# Fitting a nanobody to a 4'-phosphopantetheinyl transferase domain

This site asked a binder to handle two kinds of chemistry at once: charged arginines and nonpolar leucines and tryptophans, mixed on a mostly helical surface. The target was a 4'-phosphopantetheinyl transferase domain-containing protein from Umbelopsis, and the binder a 119-residue nanobody.

Target sequence: MLLGIGVDIVHLPRIAKILTRRQNNCHLLCRRILSSKEQADFQARFPNAVKSNHTEADPNVVRFLATCWSIKEAMYKAMYPERKLTWKEVTVDRIAGGKPRAILAGQDKSIHTHISVSHDGDYAVAYAVIEKL

Starting nanobody: QVQLQESGGGLVQAGGSLRLSCAASGSIDSEAIMGWYRQAPGKLRELVAAILGTDYAVYADSVKGRFTISRDNAKNTVYLQMNSLKAEDTAVYYCNALEVELGSEKEYWGQGTQVTVSS

The two are predicted to dock like this:
């Protein structure tokens, strides 16, 4: 049974601006929007991102966070209004071949999520389909 | 709609202390990022301190060890305790709140309060 479909578009400069407006904002934003597993993965992949005093965001950090942001927003739209997802309830990781996957917190194994992401220029688009088998 | 109102600024001698308060006129998400920014004449606005929730704070290197940010969710208020003040701390201090929820993003700024540190 299809539970919902969601799409979200993120303008990468908007995420970059949030990250660079103030020192250490990358750290606070990551702590706010990423699950514990995602925070560990982020720290392993970008060990210098939270220690940096740079006024310009690393494009790879911006893309990583924008991708996570757009996926979680798409998931939110797919479940809204029946379930108002929070940032920490969704964990984004990758399966074989590098395809993104979104995992909902909980023990209901009948919920399946399907994610696709595309980038073009300064935009990232995430599409989420959520079904219950 | 939330409005932020700073108080506690003023003139103080170097080495002295001030405590800034920022009261919100409405309910702010307990997981909002709140913070203090400052801008001296001719300079860009810079982060001084920010706090997520009530217990996770970050500070600019120039104020670490001297300033402490805290938040009281019951009073909808964030505080900045400024100790060992230096002339270079002279600036207008702005309160900021950033609510980042799925489906909603809102940012609020206060009008600012002047802090002047005399030698």
């Amino acid at each position: 049974m299809l539970l919902g479909i969601g799409v979200d578009i993120v303008h990468l400069p908007r995420i970059a601006k949030i990250l660079t407006r103030r020192q250490n904002n990358c750290h606070l934003l990551c702590r706010r929007i990423l699950s514990s597993k995602e925070q560990a993965d982020f720290q392993a992949r970008f060990p210098n991102a939270v220690k940096s005093n740079h006024t310009e965001a690393d494009p790879n950090v911006v893309r990583f966070l924008a991708t996570c942001w757009s996926i979680k927003e798409a998931m939110y739209k797919a479940m809204y209004p029946e379930r108002k997802l929070t940032w920490k309830e969704v964990t984004v990781d990758r399966i074989a071949g590098g395809k993104p996957r979104a995992i909902l917190a909980g023990q209901d194994k009948s919920i399946h999520t399907h994610i696709s992401v595309s980038h073009d220029g300064d935009y990232a688009v995430a599409y989420a389909v959520i079904e219950k088998l | 709609q939330v409005q932020l109102q700073e108080s506690g600024g003023g003139l103080v001698q170097a080495g002295g202390s001030l405590r800034l308060s920022c009261a919100a006129s409405g309910s702010i998400d307990s997981e909002a990022i709140m913070g203090w920014y400052r801008q001296a004449p001719g300079k860009l606005r810079e982060l001084v301190a920010a706090i997520l929730g009530t217990d996770y704070a970050v500070y600019a290197d120039s104020v670490k060890g001297r300033f402490t940010i805290s938040r009281d969710n019951a009073k909808n208020t964030v505080y900045l305790q400024m100790n060992s003040l230096k002339a270079e701390d002279t600036a207008v201090y702005y309160c900021n709140a950033l609510e980042v929820e799925l489906g909603s993003e809102k940012e609020y700024w206060g009008q600012g309060t002047q802090v002047t540190v005399s030698s």

All structures and binding effects were model predictions, and experiments might show otherwise. Numbering runs sequentially along each chain, not by an antibody scheme. At each step, a script made one swap in the working design, the best nanobody so far, and the two were compared.

## Valine in place of Ile33

The nanobody's Ile33, in CDR1, rested against target Leu28. With valine, predicted binding was much weaker, and no reliable pose emerged. Even one methyl group may have mattered to this nonpolar contact.

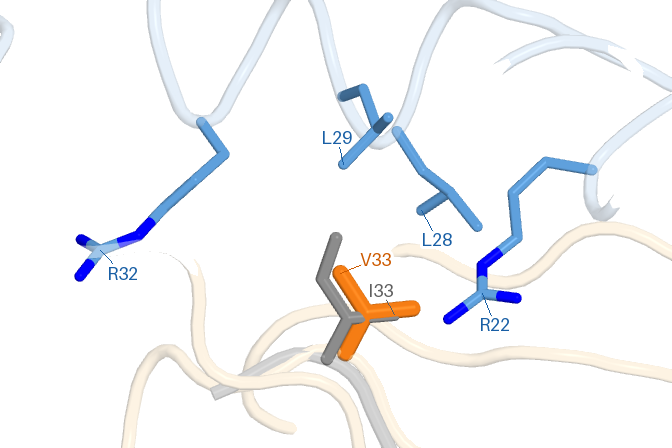
Valine (orange) in place of nanobody Ile33 (gray), with target Arg22, Leu28, Leu29 and Arg32 in blue. In every panel, a dashed line is a polar contact in that particular model; the text goes by what most predictions agree on, which may be fewer bonds.

## Lysine in place of Glu31

Glu31 in CDR1 lay against target Arg32 and made a backbone hydrogen bond to it. The lysine variant was far less likely to bind, by the model. Its placement was uncertain, perhaps because the swap removed a negative charge beside the arginine and added a positive one.

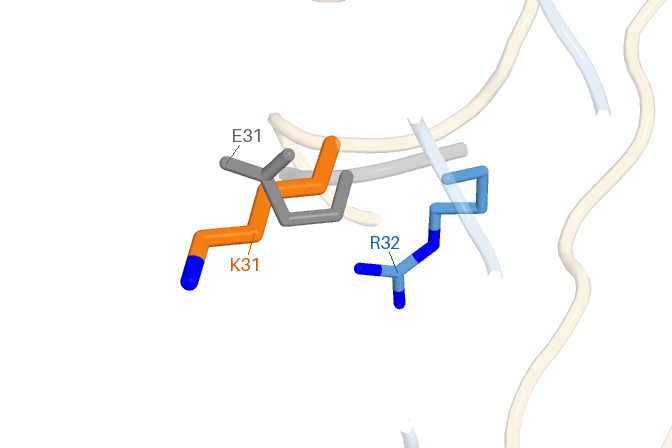
Lysine in place of Glu31, with target Arg32.

## Valine in place of Leu102

Leu102 in CDR3 nestled among target Lys72, Glu73, Tyr76, Leu85, Thr86 and Trp87. Valine was predicted to weaken binding. It lost Lys72 and Leu85 while keeping the rest, so it was probably too short to fill the pocket.

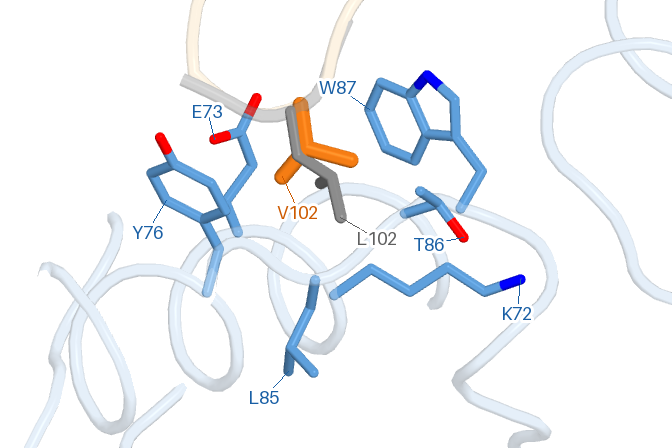
Valine in place of Leu102, with target Lys72, Tyr76, Leu85 and Trp87.

## Tyrosine in place of Asp29

Asp29 in CDR1 formed a salt bridge with target Arg32. Predicted binding became much weaker with tyrosine, and the model could not settle on a complex. Losing the charge pair, adding a bulky ring, or both could have been responsible.

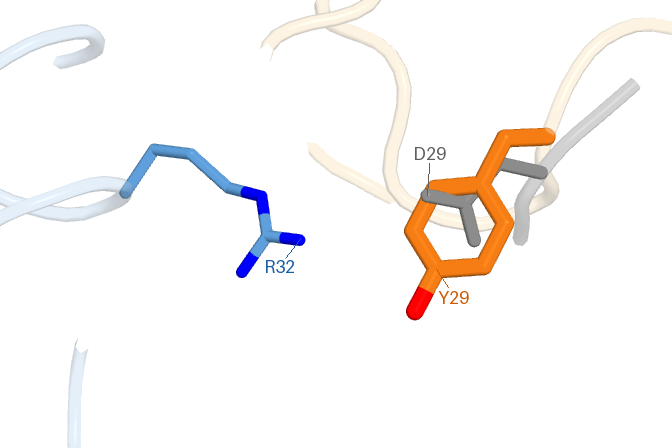
Tyrosine in place of Asp29, with target Arg32.

## Proline in place of Val58

Val58 in CDR2 touched target Asn24 and Leu28. By the model, proline made the nanobody less likely to bind. It kept only the Leu28 contact, and its ring, which restricts the backbone and removes an amide hydrogen, may also have strained this segment.

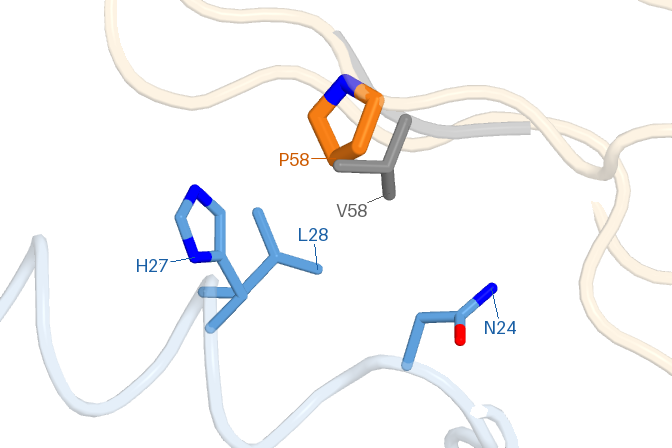
Proline in place of Val58, with target Asn24, His27 and Leu28.

## Serine in place of Glu31

This step returned to Glu31, beside target Arg32, with a small neutral residue. The swap was predicted to weaken binding greatly and gave no dependable pose. Since serine carries no charge, loss of the glutamate explained both results here better than repulsion alone.

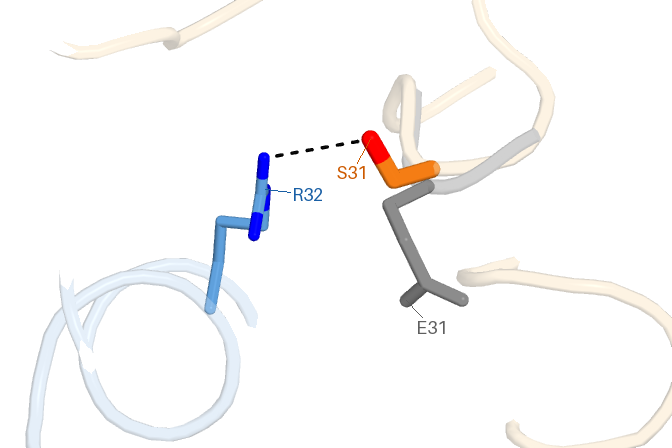
Serine in place of Glu31, with target Arg32.

## Aspartate in place of Tyr56

Tyr56 in CDR2 hydrogen-bonded to target His27 and leaned on His27, Leu28 and Arg31. With aspartate, predicted binding was stronger, and this became the working design. Asp56 kept the hydrogen bond and the Leu28 contact while forming a salt bridge with Arg31. Pairing with the arginine's charge was probably worth more than laying a ring against it.

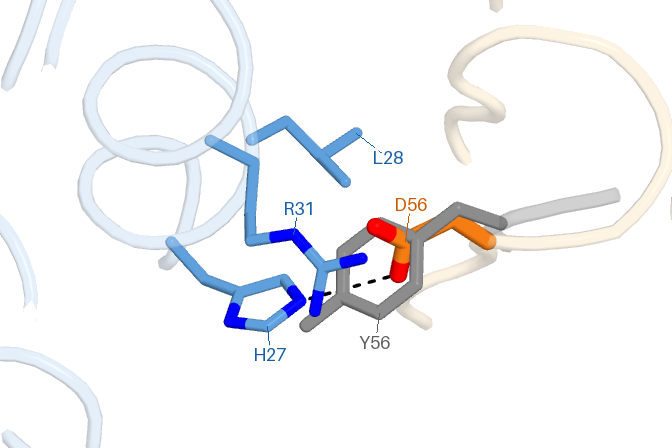
Aspartate in place of Tyr56, with target His27, Leu28 and Arg31.

## Phenylalanine in place of Ile51

Ile51 in CDR2 only grazed target Leu28. Phenylalanine left the nanobody far less likely to bind, by the model, with no trustworthy pose. So slight a contact could not explain this. The position usually faces a nanobody's core, where a ring might disturb the loop's support.

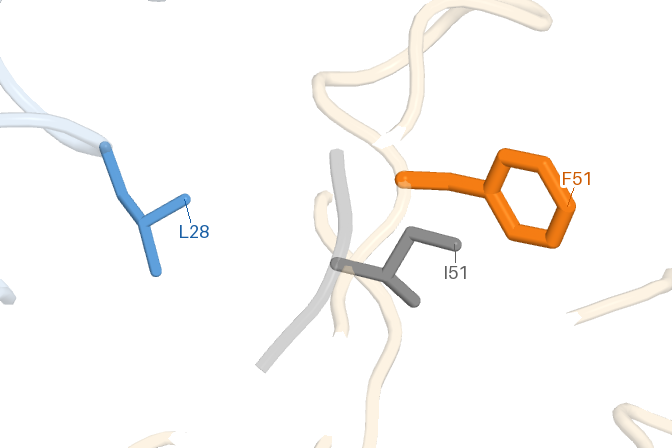
Phenylalanine in place of Ile51, with target Leu28.

## Leucine in place of Val100

Val100 in CDR3 made backbone hydrogen bonds to target Arg32 and Trp87 and sat against Trp69 and Trp87. Leucine was predicted to strengthen binding and was carried forward. It preserved those interactions and added packing against Arg32 and the target's own Ile33, suggesting that the longer side chain filled spare nonpolar space.

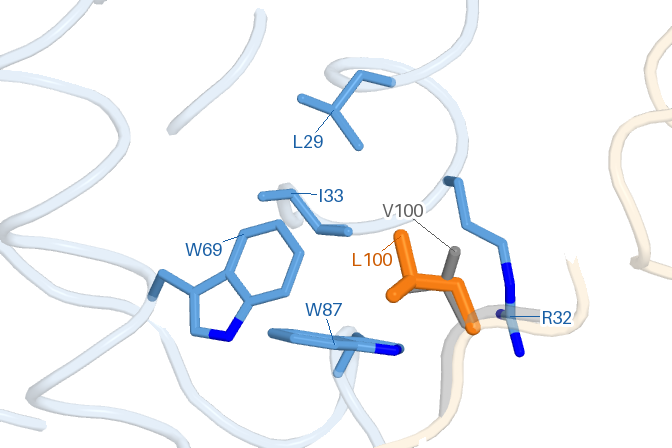
Leucine in place of Val100, with target Arg32, Ile33, Trp69 and Trp87.

## Methionine in place of Glu105

Glu105 in CDR3 formed a salt bridge with target Arg14. Methionine left predicted binding about the same and was not kept. It lay against target Ile18 and Trp69 instead, while the nanobody's Glu31 lost its backbone hydrogen bond. New nonpolar contact may have offset the polar losses.

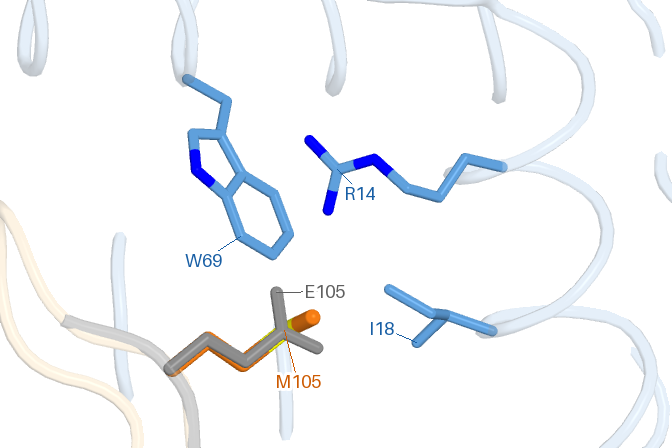
Methionine in place of Glu105, with target Arg14, Ile18 and Trp69.

## Isoleucine in place of Ala50

Ala50 in CDR2 scarcely reached target Leu28. Predicted binding was far weaker with isoleucine. It packed against target Asn25 and Leu28, but the nanobody's Val58 lost target His27, and Leu100 lost its packing against target Ile33 and Trp87. The extra bulk probably shifted the nanobody off better contacts.

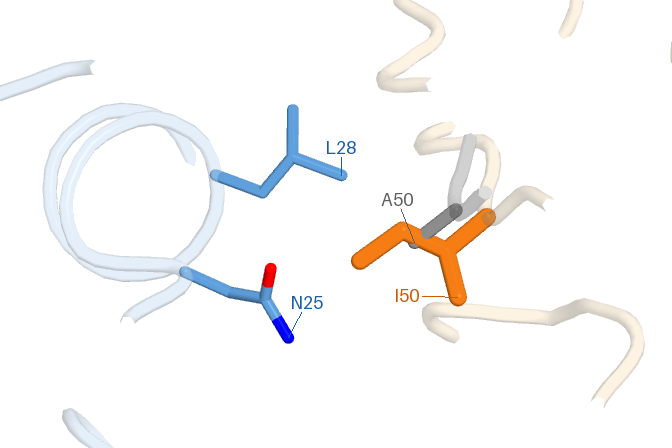
Isoleucine in place of Ala50, with target Asn25 and Leu28.

## Aspartate in place of Glu105

This swap shortened the acidic side chain paired with target Arg14. The variant was about as likely to bind, by the model, so glutamate stayed. Aspartate held the salt bridge, which may have sufficed. Leu100 again lost packing against target Ile33 and Trp87, so that loss alone hardly explained the previous step.

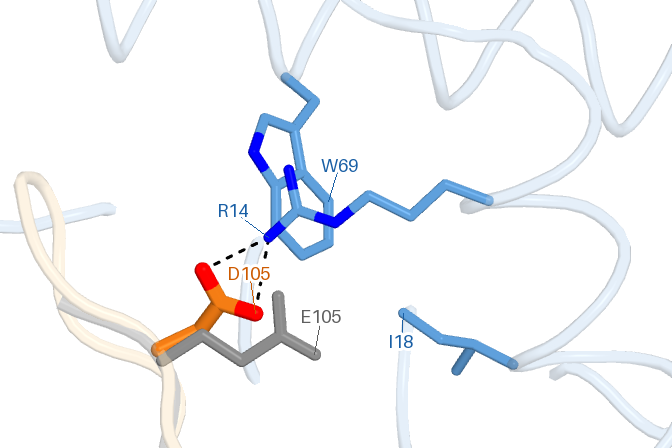
Aspartate in place of Glu105, with target Arg14, Ile18 and Trp69.

## Tyrosine in place of Ile51

Ile51, in glancing contact with target Leu28, was next exchanged for tyrosine. The swap was predicted to weaken binding sharply, and no credible complex formed. As with phenylalanine, the ring may have fitted poorly within the nanobody itself.

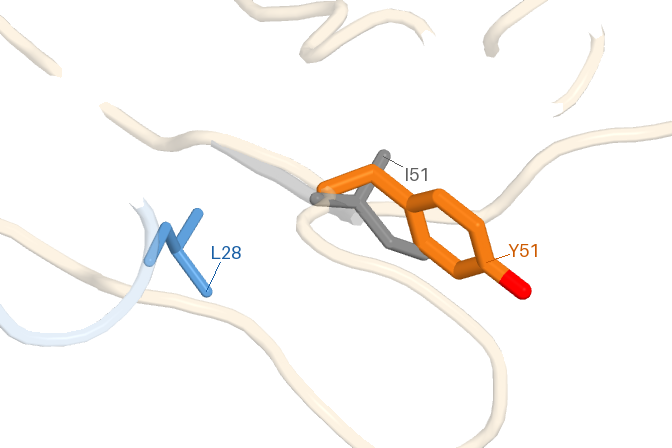
Tyrosine in place of Ile51, overlaid on the earlier design's pose, with target Leu28.

## Tyrosine in place of Glu101

Glu101 in CDR3 merely brushed target Arg32, Glu73 and Trp87. Tyrosine made the nanobody more likely to bind, by the model, and joined the working design. Its own contacts stayed just as faint and did not explain the gain. Elsewhere, Asp56 gained packing against target His27 and Tyr59 a backbone hydrogen bond to target Asn53, while Glu31 lost its bond to target Arg32. The benefit may have been indirect.

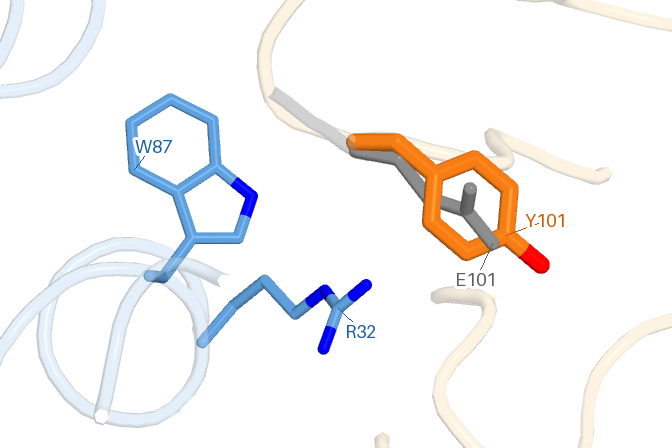
Tyrosine in place of Glu101, with target Arg32 and Trp87.

## Lysine in place of Leu102

Leu102 still occupied the pocket lined by target Tyr76, Leu85, Trp87 and their neighbors. With lysine, predicted binding was much weaker, and the model found no convincing pose. Burying a charge there was probably costly, even with target Glu73 nearby.

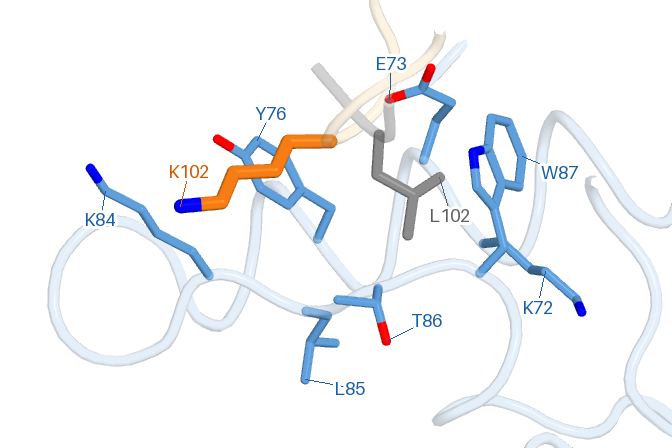
Lysine in place of Leu102, overlaid on the earlier design's pose, with target Lys72, Glu73, Tyr76 and Trp87.

## Phenylalanine in place of Tyr101

This swap removed the hydroxyl from Tyr101, which skimmed target Arg32, Glu73 and Trp87. Predicted binding was essentially unchanged, and tyrosine stayed. Phenylalanine touched the target just as lightly, while the nanobody's Trp109 gained contact with target Arg21 and Tyr59 lost its bond to target Asn53. The hydroxyl seemed dispensable.

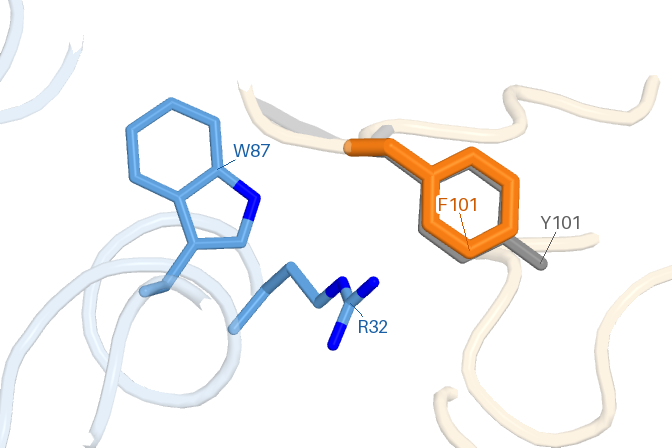
Phenylalanine in place of Tyr101, with target Arg32 and Trp87.

## Tyrosine in place of Leu102

Leu102, in its pocket by target Tyr76, Leu85 and Trp87, gave way to an aromatic ring. This variant was far less likely to bind, by the model. Tyrosine lost Leu85 but kept the other contacts and hydrogen-bonded to the backbone of target Thr86 and Trp87.

Elsewhere, hydrogen bonds formed from Glu31 to target Arg32 and from Tyr37 and Asn96 to target Arg22. In the framework, Tyr37 lost its packing against target Arg21, and Leu47 against target Arg22 and Gln23. The larger ring probably reseated the nanobody at a cost that the added bonds did not repay.

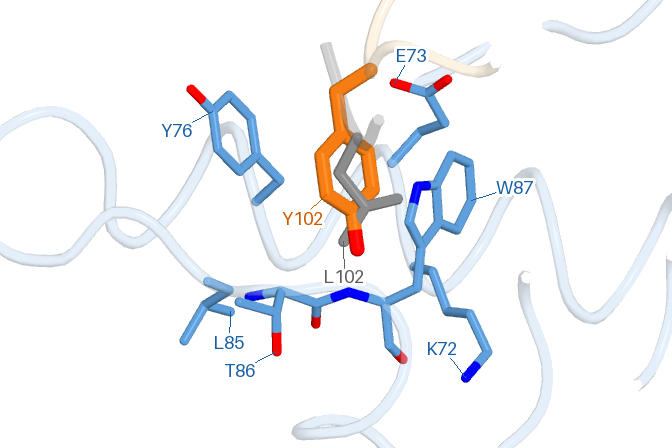
Tyrosine in place of Leu102, with target Tyr76, Leu85, Thr86 and Trp87.

## The final design

The best design carried aspartate in place of Tyr56, leucine in place of Val100 and tyrosine in place of Glu101. Its predicted binding was far stronger than the starting nanobody's, and its interface was modelled with confidence.

Final nanobody: QVQLQESGGGLVQAGGSLRLSCAASGSIDSEAIMGWYRQAPGKLRELVAAILGTDDAVYADSVKGRFTISRDNAKNTVYLQMNSLKAEDTAVYYCNALELYLGSEKEYWGQGTQVTVSS

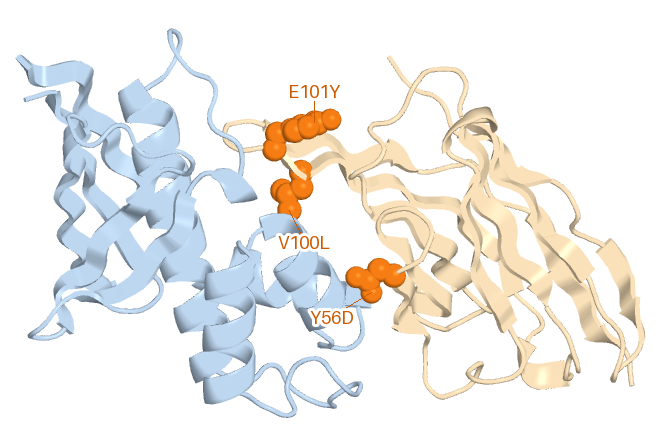
The final complex, with the target pale blue, the nanobody pale orange and the changed side chains as orange spheres.

## What this target wants from a binder

The predictions favored a closely fitted nonpolar anchor in CDR3, with Leu100 against target Trp69 and Trp87, and Leu102 in the pocket by target Tyr76 and Leu85. Shorter, charged and aromatic replacements for Leu102 all weakened predicted binding.

Around that anchor, they favored acids facing arginines: Asp56 for target Arg31, and Glu31 beside target Arg32. Asp29 was preferred to tyrosine, although its salt bridge was absent from the final interface. The nanobody's position 105 tolerated either acid or methionine, and position 101 suited either tyrosine or phenylalanine.

Near target Leu28, the predictions favored keeping the nanobody's Ile33 and Val58, and avoiding extra bulk at Ala50 or aromatic rings at Ile51. A larger side chain that gained local contacts was a poor trade when packing elsewhere on the interface came loose.